# Side-chain changes in a minibinder against UPF0102 protein DRI77_06845

The target was the bacterial UPF0102 protein DRI77_06845.

Target sequence: MNGWWRNERAGGWRITMSDARVKLGRRGEELAARELTGRGYEIVTRNWYCQAGEVDIVARRNEAWYFFEVRTRRGREFGPPEESVTPAKQQRMIDVALTYLGEHDLNDVDWRVGLVAVEMNRTGRLIRLEVYDSIT

Starting minibinder: MSREEARELKRELMRAMRKALKEGRLSSEDKRVLYKILLESPYNIKNPEEVRRIIAKLRAGERVVEQ

The predicted pose of the binder on its target:
Amino acid sequence: MNGWWRNERAGGWRITMSDARVKLGRRGEELAARELTGRGYEIVTRNWYCQAGEVDIVARRNEAWYFFEVRTRRGREFGPPEESVTPAKQQRMIDVALTYLGEHDLNDVDWRVGLVAVEMNRTGRLIRLEVYDSIT
Amino acid sequence: MSREEARELKRELMRAMRKALKEGRLSSEDKRVLYKILLESPYNIKNPEEVRRIIAKLRAGERVVEQ
């Protein structure tokens, strides 16, 4: 029972917010990977990490390397998901991308940091998916 | 400068930055300046001489942001 614990208030079982967020994020990454593949990207690896942090999807298309963050939300929350990428997060995404490129001897390639924004309704069905293949 | 020259200069910057990052020599302010340059168009550099000076500083182990 991953992430389950008893809710003493109600005397029943329910998924914690942290567990629900993990499952929401995993579904969003699966949807993102499927969408990217359908758009002609080759998925090279997923959930790659190093000391600088983690990147959700490493992909290629048209001789360029893409390092995607996948942002997932449920319902009509405030603002598009892409507005929540802070400057500090952008720096970490670039740190991770540079580390990946260096470890794989990819010093002479086009590369970009991007975002896949995934919006699902309260039942987990896809409402909107946007691919930003280069972010500031 | 030509698009090829811009790509080569950015590639050189990336290598110097990656080495400095690996060695723990980049402050958050240094990163902010450098990453802004890297995220500009891959085919254009607004100030190539500034970029060349930055590369030299990185190779010398010096701070990128004005002291």

Every structure here was computed rather than measured, and every verdict on binding is a prediction drawn from a modeled interface.

## Helix 2 opposite the target's Gln91, Ile94 and Asp95

The first mutant changed lysine 31 to tyrosine in the binder's helix 2, where the lysine formed a salt bridge with the target's Asp95. Predicted binding suffered badly relative to the starting design, which remained the reference. The mutant could not be placed reliably on the target, plausibly because a neutral, bulky ring could not replace the charge pair.

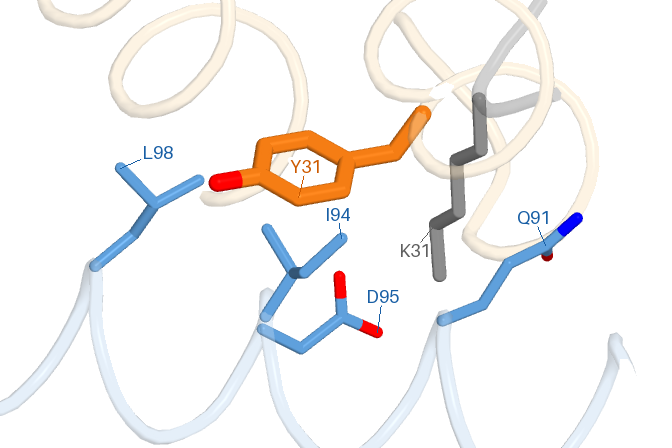
Lysine 31 to tyrosine, laid onto the earlier design's pose, with the old side chain gray, the new one orange and target residues Gln91, Ile94, Asp95 and Leu98 blue. The close-ups each come from a single predicted structure, whose polar contacts are dashed; only those that persist from model to model count as bonds in the text.

Further along helix 2, leucine 39 to methionine altered a residue resting against the target's Ile94 and Thr136. This mutant's computed binding was weaker than the reference's. Its position on the target was uncertain, but since both residues are hydrophobic, leucine's compact, branched shape may have mattered.

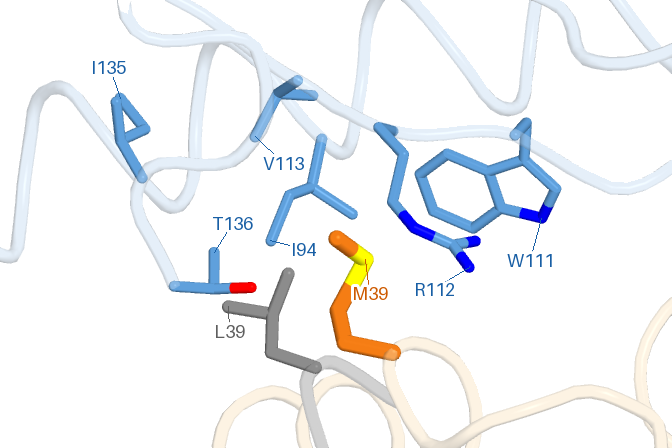
Leucine 39 to methionine, with target residues including Ile94, Trp111 and Thr136.

Serine 28 to glutamate changed a helix 2 residue that only grazed the target's Gln91. When glutamate was introduced, the complex was predicted to be weaker than the reference. No dependable arrangement emerged, and the serine's faint contact did little to explain the loss.

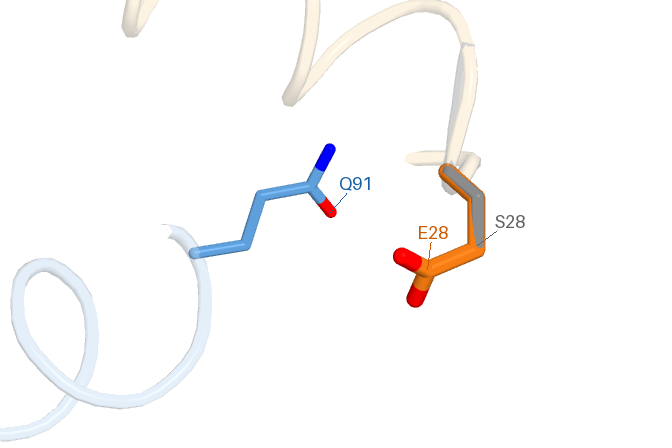
Serine 28 to glutamate, laid onto the earlier design's pose beside the target's Gln91.

## Around the target's Asn107 and Leu98

In helix 1, arginine 15 to methionine replaced a side chain lying against Asn107 in a target loop. With methionine included, the binder was expected to outbind the reference, and it became the new reference. Met15 kept the Asn107 contact. Elsewhere, the binder's Arg7 gained a salt bridge to the target's Asp108 and a hydrogen bond to its backbone, while the binder's Leu38 met the target's Trp111. Arg15 had formed no salt bridge with the target, so an uncharged chain may have done the same packing at a lower cost in shed water.

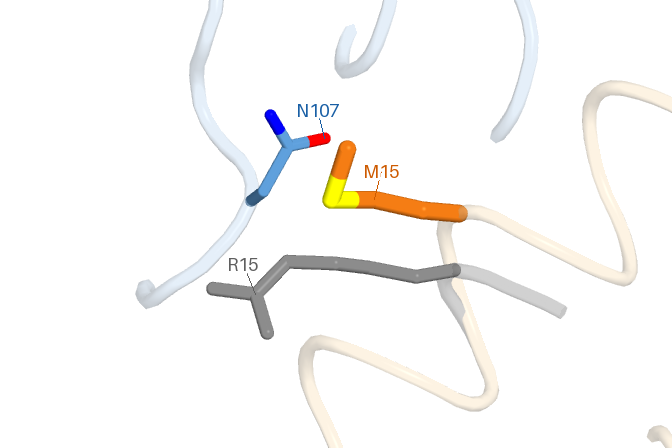
Arginine 15 to methionine, beside the target's Asn107.

Leucine 38 to aspartate changed a helix 2 residue that touched the target's Leu98 and Trp111. Following this change, the binder was predicted to bind far more weakly than the reference. Its placement became unreliable, probably because a short, charged side chain was a poor partner for that hydrophobic patch.

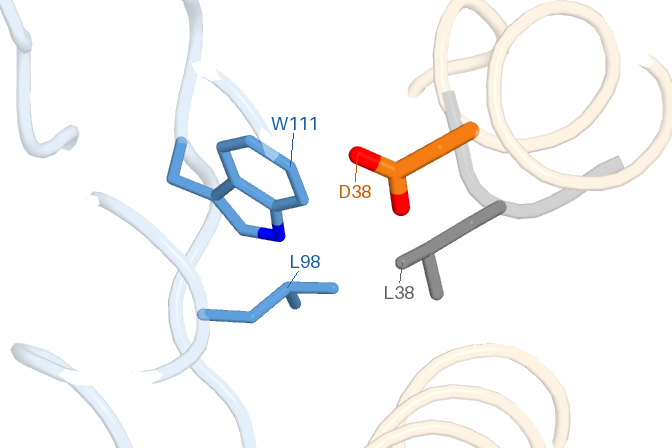
Leucine 38 to aspartate, with the target's Leu98 and Trp111.

Back in helix 1, arginine 18 to valine replaced a residue lying over the target's Gly102. Modeled binding improved, and this mutant, carrying Met15 and Val18, became the reference. Valine kept Gly102 and also reached the target's Leu98, suggesting that a compact hydrophobic group suited this face of the target helix. The gain came even though the binder's Arg7 lost its hydrogen bond to the target's Asp108 backbone and a salt bridge to the target's Asp110.

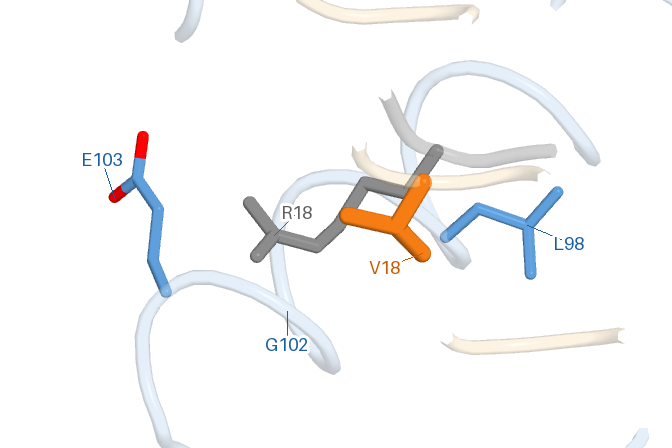
Arginine 18 to valine, with the target's Leu98, Gly102 and Glu103.

## Along the target helix, and the binder's helix 3

Serine 28 to glutamate was then made in this reference, where the serine hydrogen-bonded to the target's Gln91 through both backbone and side chain. The mutant's predicted binding was far weaker than the reference's. Glu28 still formed a hydrogen bond with Gln91, but the backbone bond was gone. A small residue probably let the helix approach more closely, which would fit glutamate's result in both backgrounds.

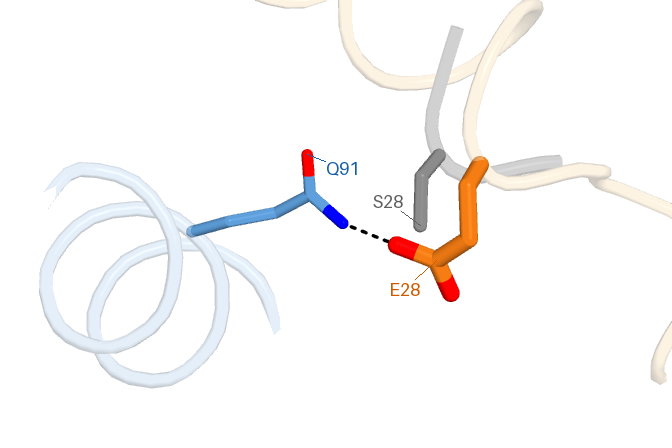
Serine 28 to glutamate, next to the target's Gln91.

Leucine 21 to isoleucine changed a helix 1 residue that leaned on the target's Asp95. With isoleucine introduced, the modeled complex was much weaker than the reference. Ile21 touched the target's Leu98 instead, and the binder's Tyr43 no longer rested against the target's Asp110. Moving the branch point toward the backbone may have disturbed the fit, though these modest shifts did not fully explain so large a drop.

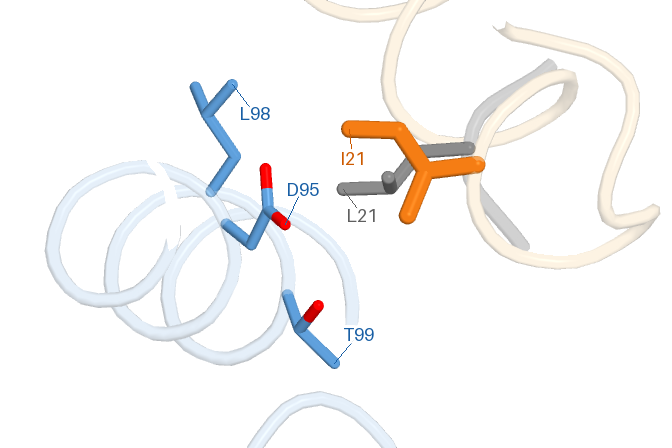
Leucine 21 to isoleucine, with the target's Asp95, Leu98 and Thr99.

One turn away, methionine 17 to tyrosine altered a residue that just brushed the target's Leu98. With tyrosine there, the binder was expected to underperform the reference. Tyr17 lay against Leu98 and hydrogen-bonded to the target's Asp95, and the binder's Lys22 gained a salt bridge to the target's Glu103. However, the binder's Val18 left the target's Gly102, its Tyr35 left Leu98, and its Ser28 lost the backbone bond to the target's Gln91. The large ring seemed to make its own contacts at the expense of others.

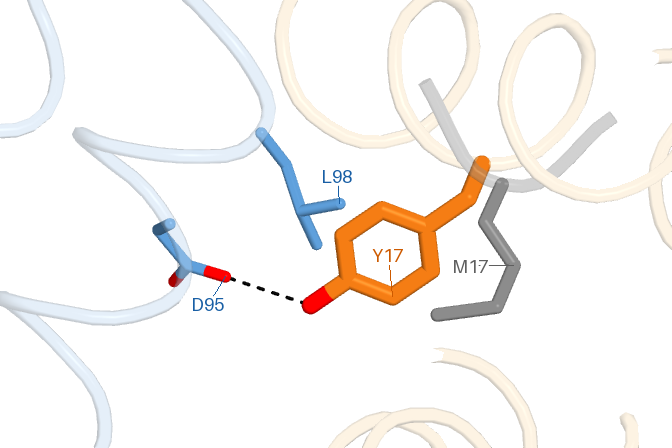
Methionine 17 to tyrosine, with the target's Asp95 and Leu98.

Glutamate 50 to alanine changed a helix 3 residue with no persistent contact with the target. After this change, the binder was predicted to bind about as strongly as before, and the reference was kept. Ala50 also stayed clear of the target, which likely explained the indifference, although the binder's Tyr43 lost its packing against the target's Asp110.

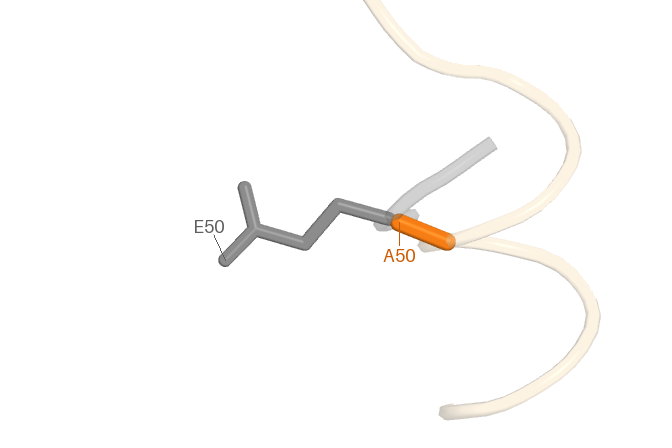
Glutamate 50 to alanine, with no target residue near enough to be drawn.

## The target's Asp95 and Asn107

Lysine 31 to asparagine replaced a side chain that ran along the target's Gln91 and Asp95 and formed a salt bridge with the latter. Computed binding fell sharply below that of the reference, and no trustworthy bound arrangement was found. Asparagine is polar but short and neutral, so together with the tyrosine result this pointed to a need for lysine's charge and reach.

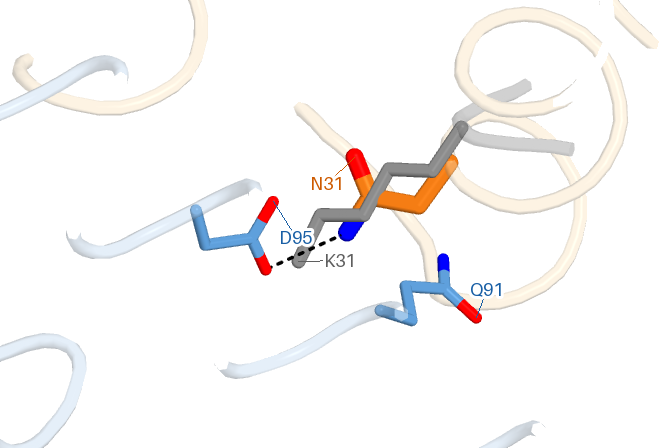
Lysine 31 to asparagine, with the target's Gln91 and Asp95.

Methionine 15 to glutamine revisited the binder residue lying against the target's Asn107. This mutant's modeled binding was weaker than the reference's. Gln15 still touched Asn107, but the binder's Ser28 lost its backbone bond to the target's Gln91, and its Tyr43 lost both packing and a hydrogen bond with the target's Asp110. Since methionine ranked above both arginine and glutamine, a nonpolar chain appeared to suit this position.

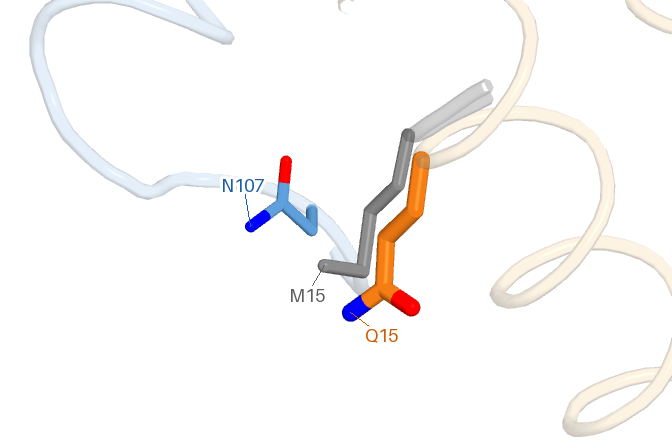
Methionine 15 to glutamine, beside the target's Asn107.

## The patch formed by the target's Ile94, Leu98 and Trp111

Tyrosine 35 to valine changed a helix 2 residue that covered the target's Gln91, Ile94 and Leu98 and hydrogen-bonded to its Asp95. When valine was introduced, the predicted complex was far weaker than the reference. The binder could not be positioned with any certainty, presumably because valine had neither the reach to span that surface nor a polar group for Asp95.

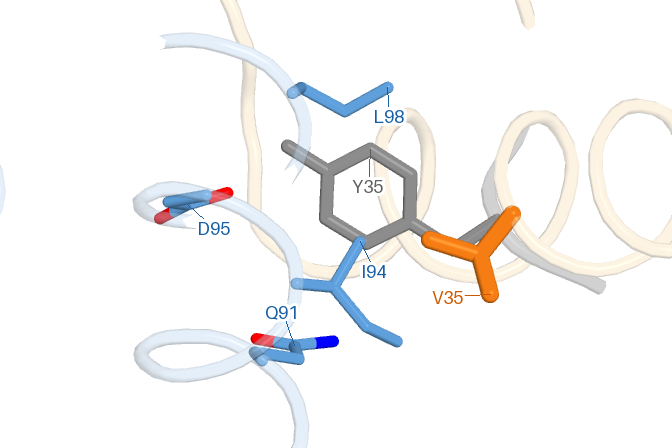
Tyrosine 35 to valine, with the target's Gln91, Ile94, Asp95 and Leu98.

Tyrosine 35 to histidine put a different ring among those same target residues. With histidine included, the binder was expected to fall short of the reference. His35 kept Gln91, Ile94 and the hydrogen bond to Asp95 but missed Leu98, while the binder's Met17 settled against Leu98 and its Arg7 against the target's Asp108. The smaller ring seemed to do part of tyrosine's job, consistent with a milder loss than valine's.

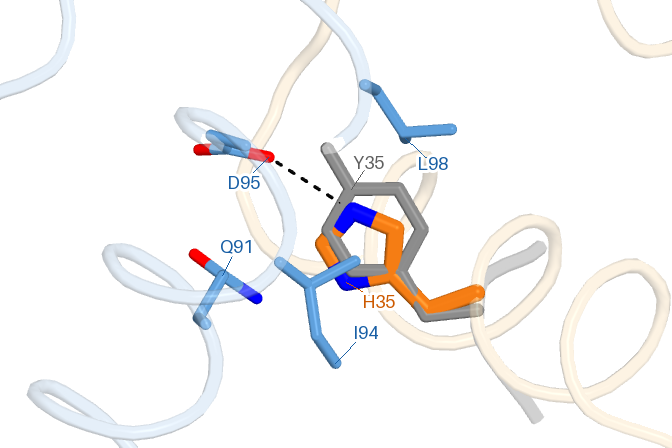
Tyrosine 35 to histidine, with the target's Gln91, Ile94, Asp95 and Leu98.

Leucine 39 to alanine changed a residue that, in this reference, nestled among the target's Ile94, Trp111 and Thr136. Following the change, the binder was computed to bind much more weakly. Its new contacts could not be read reliably, but a lone methyl group probably left much of leucine's space unfilled.

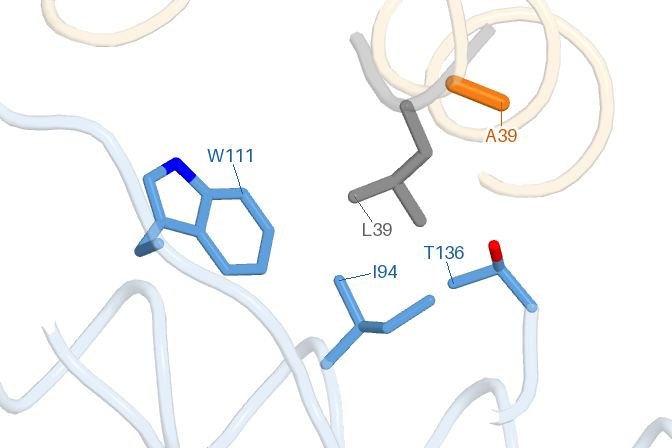
Leucine 39 to alanine, laid onto the earlier design's pose with the target's Ile94, Trp111 and Thr136.

Leucine 39 to glutamate placed a longer side chain at the same site. Predicted binding suffered heavily against the reference, and the binder's placement was again doubtful. Burying a carboxylate beside the target's Ile94 and Trp111 was likely costly. With methionine and alanine also ranking below leucine, the site seemed to select for shape, size and hydrophobicity together.

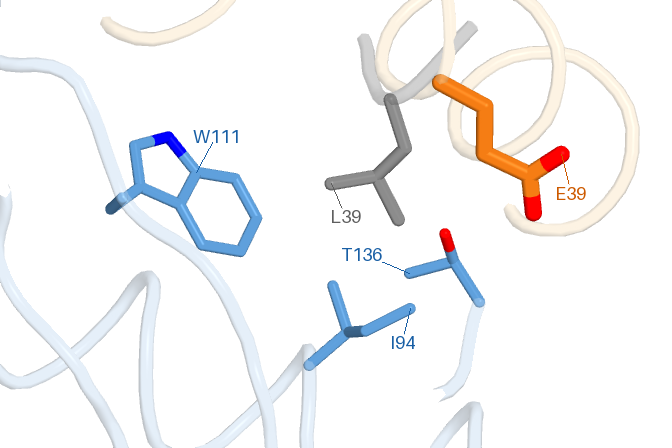
Leucine 39 to glutamate, laid onto the earlier design's pose with the target's Ile94, Trp111 and Thr136.

Next door, leucine 38 to glutamate replaced the side chain touching the target's Leu98 and Trp111. This mutant's computed binding was weaker than the reference's. Glu38 kept Trp111 but lost Leu98, which the binder's Met17 now pressed against. The binder also lost Ser28's backbone bond to the target's Gln91 and Tyr43's contacts with the target's Asp110. Charge again seemed unwelcome. Glutamate's extra methylene may have softened the penalty compared with aspartate, although the two were made in different references.

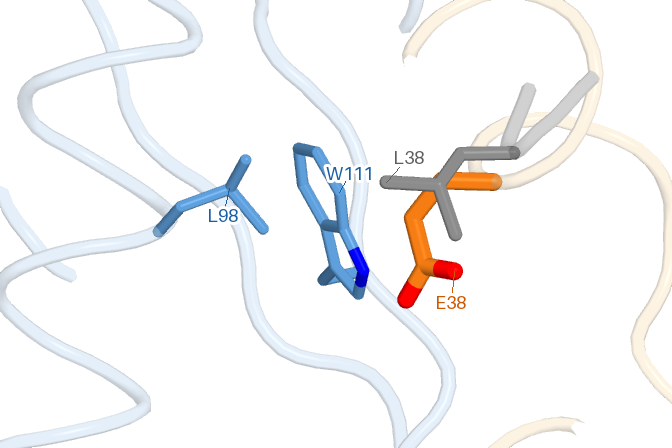
Leucine 38 to glutamate, with the target's Leu98 and Trp111.

In helix 1, methionine 17 to valine changed the residue that only skimmed the target's Leu98. When valine was introduced, the complex was predicted to be tighter, and the mutant became the reference. Val17 touched Leu98 just as lightly, and the binder's Tyr43 lost its packing and hydrogen bond with the target's Asp110, so the contacts did not explain the gain. Given the tyrosine result, a smaller residue may simply have left its neighbors more room.

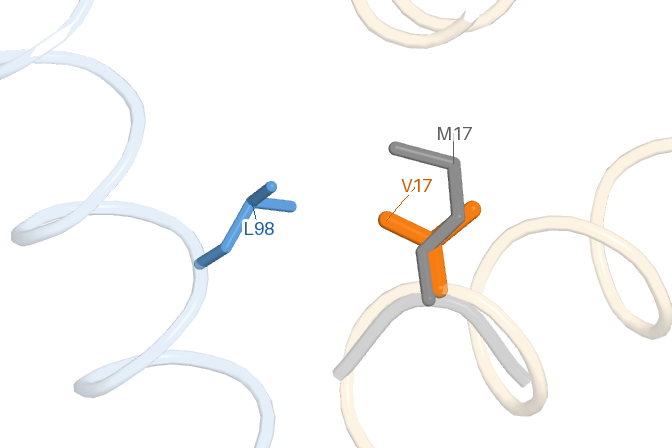
Methionine 17 to valine, beside the target's Leu98.

## The whole interface

The best design overall combined arginine 15 to methionine, arginine 18 to valine and methionine 17 to valine. Its predicted binding was far better than the starting design's, and its interface was modeled with confidence.

Final sequence: MSREEARELKRELMMAVVKALKEGRLSSEDKRVLYKILLESPYNIKNPEEVRRIIAKLRAGERVVEQ

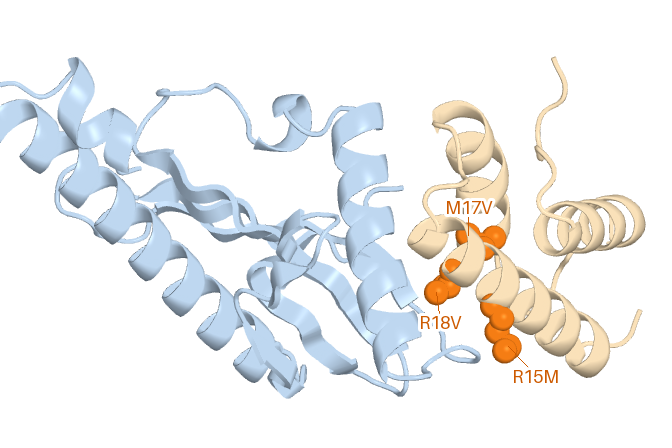
The whole final complex, with the target pale blue, the binder pale orange and the side chains that differ from the start as orange spheres.

The predictions favored a binder that covered the target's Ile94, Leu98 and Trp111 with well-fitted hydrophobic groups and gave its Gln91 and Asp95 polar partners. On the binder's helix 2, that meant a small Ser28 bonding to Gln91, a long, positive Lys31 pairing with Asp95, and Tyr35 supplying both a broad ring and a hydrogen bond. Leucine was preferred at binder position 38, against Leu98, and at 39, among the target's Ile94, Trp111 and Thr136.

On helix 1, the predictions favored nonpolar Met15 against the target's Asn107, compact valines at 17 and 18 near its Leu98, and leucine over isoleucine at 21. The binder's Arg7 formed a salt bridge with the target's Asp108, and its Arg11 and Met14 touched the same loop, but none of these was varied.

The changes to avoid, by these predictions, were acids at binder positions 28, 38 and 39, loss of the charge at 31, smaller residues at 35 and 39, a polar chain at 15 and a bulky ring at 17. Even hydrophobic substitutes for Leu21 and Leu39 lowered predicted binding, so this target appeared to want a particular shape at those positions as well as a nonpolar surface.